Target, the sulfurtransferase TusA from Alphaproteobacteria: MADLEVDALGLLCPLPVLRLRKRMAPLPSGATVVLLADDPAAQIDVPHFCAEGGHEFLGVEGHAYSLRKG

Starting antibody Fv: VH: QVQLVQSGAEVKKPGSSVKVSCKASGYNFSMSLISWVRQAPGQGLEYLGIISLFFGGTNYNEKFKGRVTITADKSTSTAYMELSSLRSEDTAVYYCAREYQSEDNPGISKMVWGQGTMVTVSS VL: DVVMTQSPLSLPVTLGQPASISCRSSQSFVNKNGNNYLYWFQQRPGQSPRRLIYKASNRDSGVPDRFSGSGSGTDFTLKISRVEAEDVGVYYCMQTWQLPLTFGQGTKLEIK

The site combines a target loop running from L9 to P14, the helix that follows it, a second helical stretch carrying P40, Q43, I44, D45 and H48, and the loop residues D38 and H63. The heavy chain covers the hydrophobic surface around L12, P14 and I44, while the light chain meets L9, D38, P40, Q43 and H63. Antibody residues are labelled heavy or light and numbered sequentially along each chain; unlabelled residues belong to the target. All structures and outcomes here are computational predictions, untested by experiment. Each round mutates the parent, the best design so far.

Round 1 combines heavy F54→I in CDR-H2 with heavy Q101→W in CDR-H3. The phenylalanine rests on P14 and L18, and the glutamine lies against L11 and L12 while hydrogen bonding to the backbone of G10 and L12. The modelled interface deteriorates sharply. The variant cannot be placed reliably on the target, so its contacts are unknown. Losing the glutamine's backbone bonds is a plausible cause, but either mutation could be responsible.

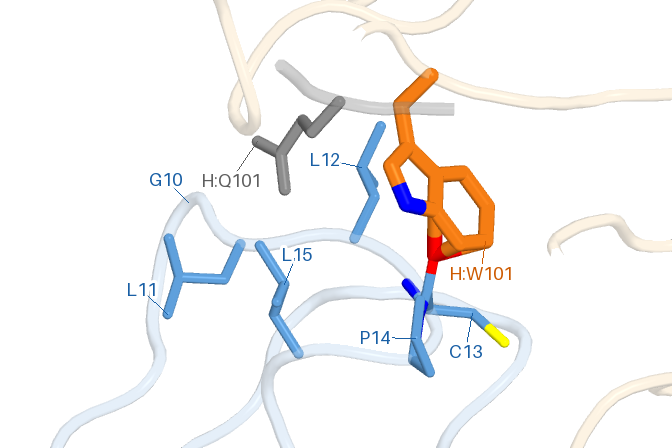
Heavy Q101→W beside G10 through L15, with the old side chain in gray, the new one in orange and target residues in blue. These views use one predicted model apiece and draw its polar contacts as dashes; the discussion ignores those that don't recur across predictions.

Round 2 makes heavy G56→N in CDR-H2 and light W97→T in CDR-L3. The glycine only grazes H48, whereas the tryptophan leans on H63. The result is a poorer modelled interface. The asparagine finds no lasting partner, and the threonine makes a backbone hydrogen bond with Q43 but leaves H63. The cost may lie in the lost aromatic packing or in the backbone freedom that glycine allows.

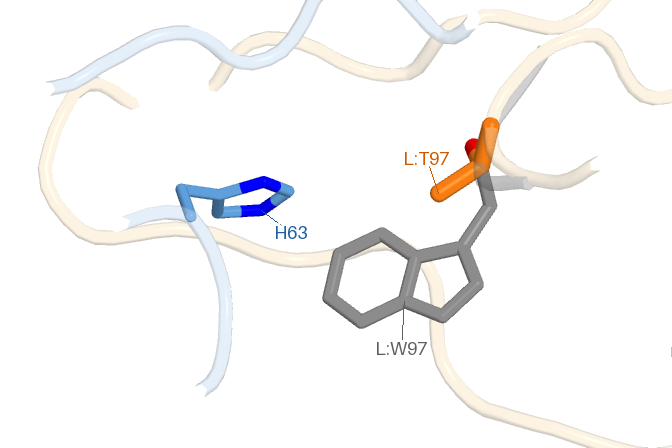
Light W97→T, shown with H63.

In round 3, light N33→P replaces a CDR-L1 residue that contacts L9, and light K55→R replaces a CDR-L2 residue that brushes G10. The modelled interface is essentially unchanged, and the parent stays. The arginine forms a salt bridge with D38, while the proline has no steady contact, so a gain and a loss may cancel.

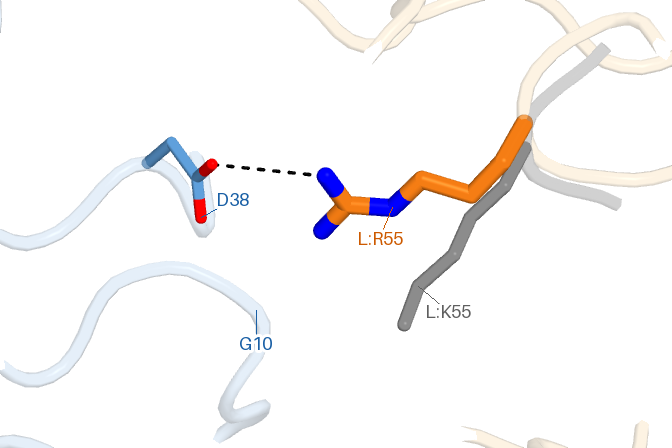
Light K55→R near G10 and D38.

Round 4 enlarges two small residues through heavy G57→Y in CDR-H2 and heavy S109→V in CDR-H3. The glycine has faint contact with I44 and H48, as the serine does with L12. Here the modelled interface deteriorates. The tyrosine covers I44, D45 and H48 and hydrogen bonds to E52, the valine meets L12, and further contacts appear elsewhere. However, heavy F55 loses L18 and its backbone hydrogen bond with H48. The large ring may crowd its neighbours, though the contacts alone do not explain the decline.

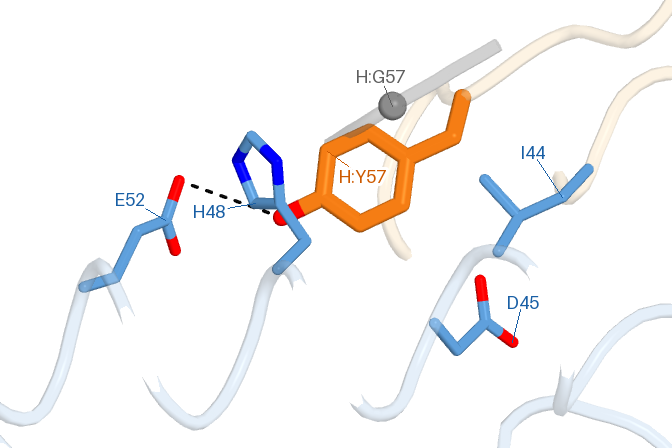
Heavy G57→Y with I44, D45, H48 and E52.

Round 5 tests light L99→I alone, at a CDR-L3 position that sits against P40 and Q43. The modelled interface holds level, and the mutation is not kept. Isoleucine retains P40, reaches I44 and makes a backbone hydrogen bond with Q43. This patch appears to accept either branched aliphatic side chain.

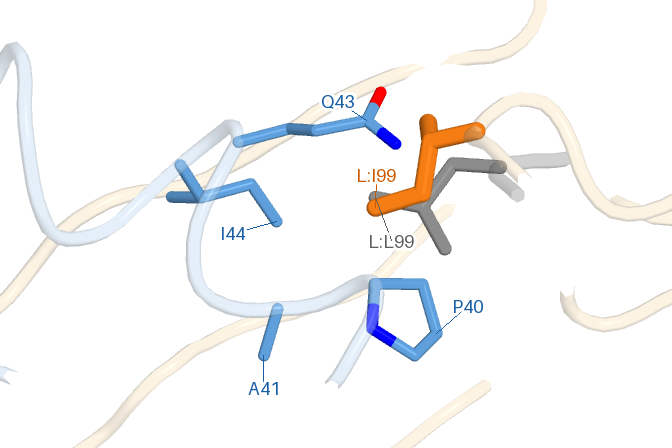
Light L99→I beside P40, A41, Q43 and I44.

Round 6 pairs heavy Q101→N, shortening the amide that bonds to the G10 and L12 backbone, with light T96→V, at a CDR-L3 residue on the fringe of D38 and P40. There is no appreciable change in the modelled interface, so the parent stands. Asparagine bonds to the backbone of L12 and C13 and touches L12 and L15. The valine merely skims P40, and light Y37 loses its packing against H63. A shorter polar side chain can apparently still engage the target loop by shifting partners.

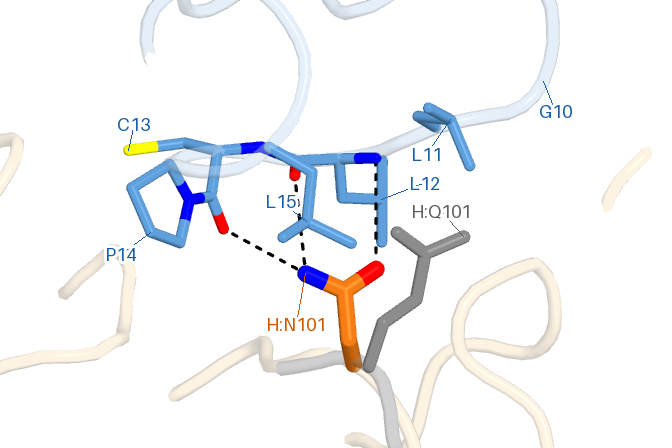
Heavy Q101→N along the stretch from G10 to L15.

Round 7 introduces heavy F55→N in CDR-H2, removing a ring that contacts P14, V17, L18 and D45 from a residue that also has a backbone hydrogen bond with H48. The modelled interface stays about the same, and phenylalanine is retained. Asparagine hydrogen bonds to D45 and lies against H48, while heavy L33 loses C13. The polar bond may compensate for the lost hydrophobic contact, as this position borders both kinds of surface.

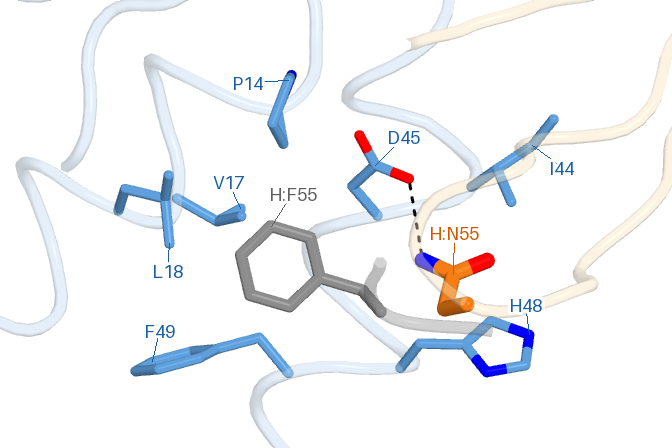
Heavy F55→N among P14, V17, L18, D45 and H48.

With light L99→M, round 8 returns to the leucine facing P40 and Q43. The modelled interface deteriorates. Methionine contacts Q43 and I44 but leaves P40. Although backbone hydrogen bonds with Q43 appear along CDR-L3, light Y37 loses its bond to D38, heavy L33 loses C13, and heavy E99 loses L12. Since leucine and isoleucine both reach P40, the longer, unbranched chain may seat the antibody less favorably.

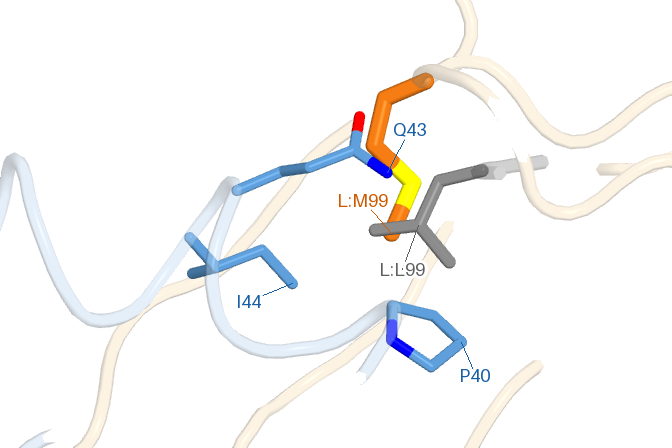
Light L99→M next to P40, Q43 and I44.

Round 9 joins heavy F55→L, at the ring spanning P14, V17, L18 and D45, to heavy P106→F, at a CDR-H3 proline with no stable target contact. The modelled interface neither improves nor deteriorates, and neither mutation is carried forward. Leucine settles against D45, H48 and F49, heavy F54 picks up V17, and the new phenylalanine just reaches L11 and L15. Heavy F54 may thus take over some of the vacated surface.

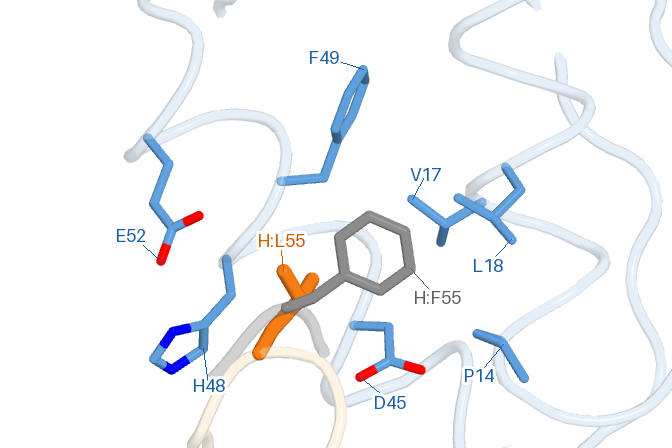
Heavy F55→L with P14, V17, L18, D45, H48 and F49.

Round 10 makes heavy T58→A at a CDR-H2 residue in marginal contact with I44. This leaves the modelled interface much as it was, and the parent remains. Alanine is equally peripheral, which suggests that this side chain contributes little.

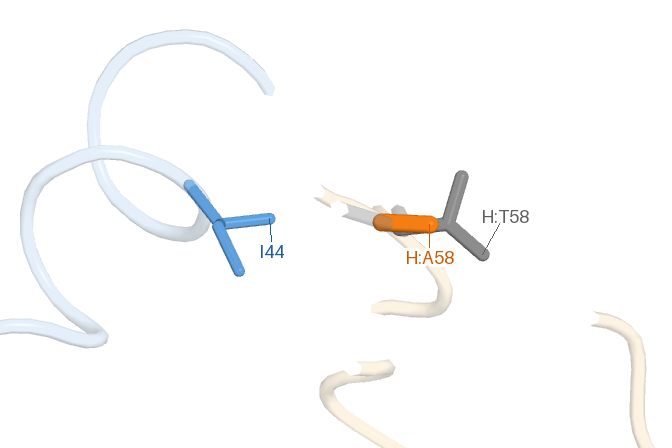
Heavy T58→A near I44.

Round 11 combines heavy G57→V, at the glycine just within reach of I44 and H48, with light N31→F, at a CDR-L1 asparagine that hydrogen bonds to H63. The modelled interface improves, and this variant becomes the parent. Valine fits against I44 and H48, phenylalanine spreads over L9, G62 and H63, and light W97 gains contacts with Q43 and G62. Both mutations plausibly bury more surface, but their shares cannot be separated. Heavy F55 gives up the same contacts as in round 4, so those losses alone are unlikely to explain the earlier decline.

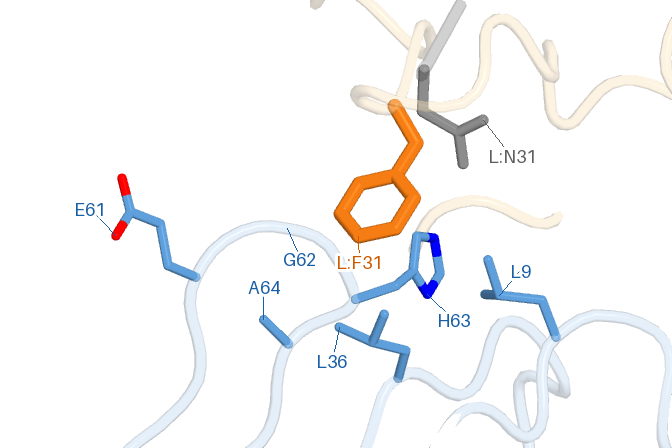
Light N31→F among L9, L36 and E61 through A64.

Round 12 removes adjacent rings with heavy F54→I and heavy F55→A. In the new parent, the first touches P14 and L18, and the second P14, V17, D45 and H48. The modelled interface deteriorates with this pair. Isoleucine keeps P14 and L18, but alanine holds only H48. Because asparagine and leucine are tolerated at heavy position 55 while heavy F54 is present, the cause could be the loss of the heavy F54 ring, the small size of alanine, or both.

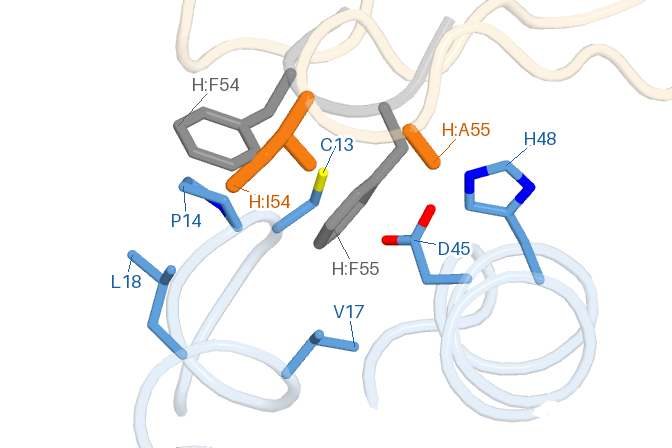
Heavy F55→A and heavy F54→I with C13, P14, V17, L18, D45 and H48.

In round 13, heavy S32→G alters a CDR-H1 serine that scarcely reaches C13, and light K32→R alters a CDR-L1 lysine with no persistent contact. An improvement in the modelled interface follows, and both mutations pass into the parent. The glycine's backbone hydrogen bonds to that of C13, which heavy F55 now also touches. The arginine forms a salt bridge with E5 and lies along L36. Glycine may let the main chain approach more closely, and arginine's broad charged group may reach E5 more readily than lysine does, though neither is tested alone.

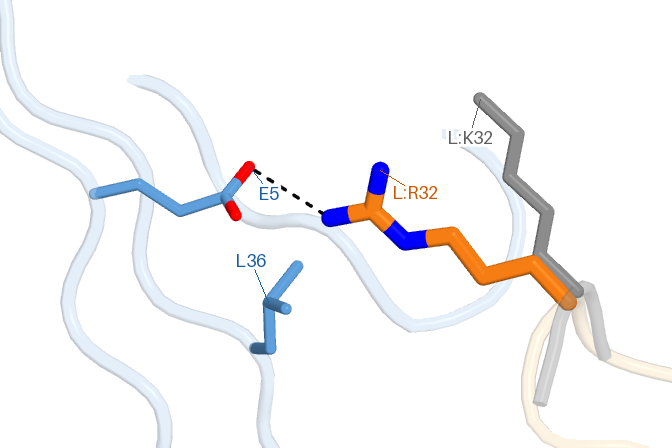
Light K32→R beside E5 and L36.

Round 14 makes heavy Q101→D, replacing the glutamine that still contacts L11 and L12 and bonds to the G10 and L12 backbone. The modelled interface is comparable to the parent's, and glutamine stays. Aspartate keeps both the packing and the backbone bond at L12, and light W97 gains a backbone hydrogen bond with H63. As with asparagine, preserving the bond to L12 may be enough.

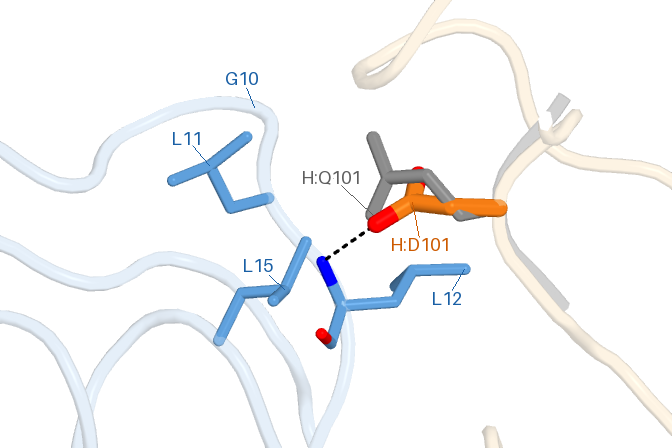
Heavy Q101→D with G10, L11, L12 and L15.

Round 15 couples heavy F55→R with heavy Q101→W. The phenylalanine contacts C13, P14, V17, D45 and H48, and the glutamine engages G10 through L12. Relative to the parent, the modelled interface deteriorates. Arginine touches H48 but brings its positive charge close to R21, and tryptophan rests on L11 and L15 without bonding to the backbone. Charge repulsion and lost hydrogen bonds are both reasonable explanations.

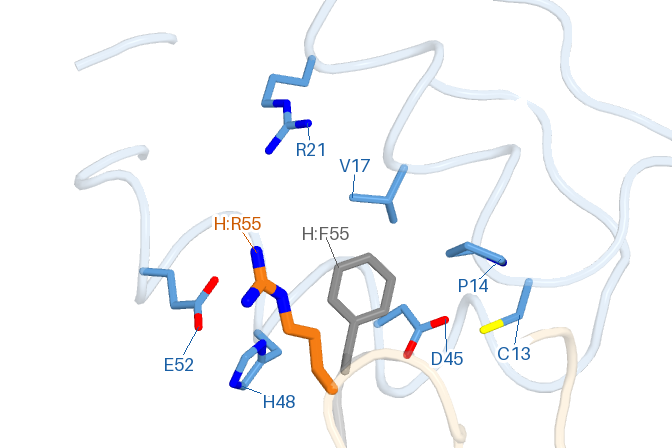
Heavy F55→R amid C13, P14, V17, R21, D45, H48 and E52.

Round 16 tests heavy L33→T, at a CDR-H1 leucine that contacts A41 in the parent. The modelled interface improves, and the mutation is kept. Threonine sits against C13 instead, while light L99 and light L101 gain contact with P40 and light W97 forms a backbone hydrogen bond with H63. The gain belongs to this single mutation, and the smaller side chain may work by letting CDR-L3 settle more closely onto the target.

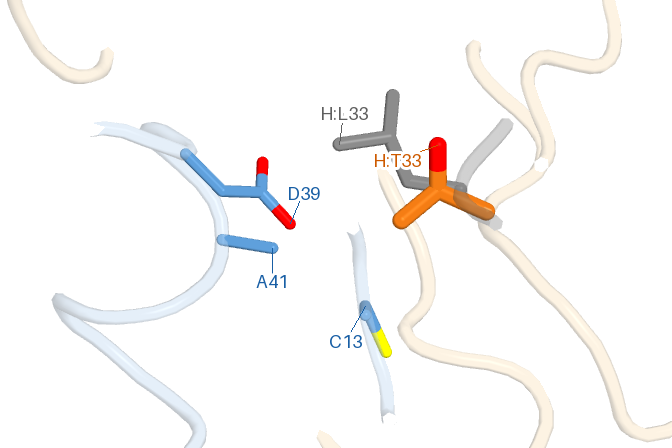
Heavy L33→T near C13, D39 and A41.

The round 16 variant is the best overall, with a modelled interface greatly improved over the start and a confidently predicted pose. It carries heavy S32→G, heavy L33→T, heavy G57→V, light N31→F and light K32→R.

Final design: VH: QVQLVQSGAEVKKPGSSVKVSCKASGYNFSMGTISWVRQAPGQGLEYLGIISLFFGVTNYNEKFKGRVTITADKSTSTAYMELSSLRSEDTAVYYCAREYQSEDNPGISKMVWGQGTMVTVSS VL: DVVMTQSPLSLPVTLGQPASISCRSSQSFVFRNGNNYLYWFQQRPGQSPRRLIYKASNRDSGVPDRFSGSGSGTDFTLKISRVEAEDVGVYYCMQTWQLPLTFGQGTKLEIK

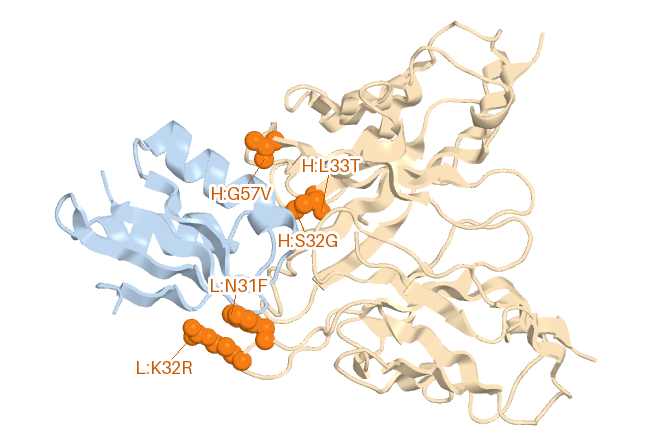
The whole final complex, with the target in pale blue, the antibody in pale orange and side chains that differ from the start as orange spheres.

The predictions favor a binder that hydrogen bonds to the backbone of L12 and C13 while covering the hydrophobic side chains nearby. That means glycine at heavy 32, a compact threonine at heavy 33, and a polar residue at heavy 101, where glutamine, asparagine and aspartate all serve. Heavy M31 and the ring of heavy F54 cover P14, L15 and L18. Heavy 55 accepts phenylalanine, leucine or asparagine. Along the helix from P40 to H48, branched aliphatic residues are preferred, with valine at heavy 57 and leucine or isoleucine at light 99. The favored light chain also surrounds H63 with aromatics at light 31, 37 and 97, and offers light R32 to E5 and light K55 to D38.

The predictions disfavor methionine at light 99. Less certainly, because each appears only in a pair of mutations, they also argue against tryptophan at heavy 101, isoleucine at heavy 54, alanine or a positive charge near R21 at heavy 55, asparagine at heavy 56, tyrosine at heavy 57, valine at heavy 109, and removing the ring of light W97.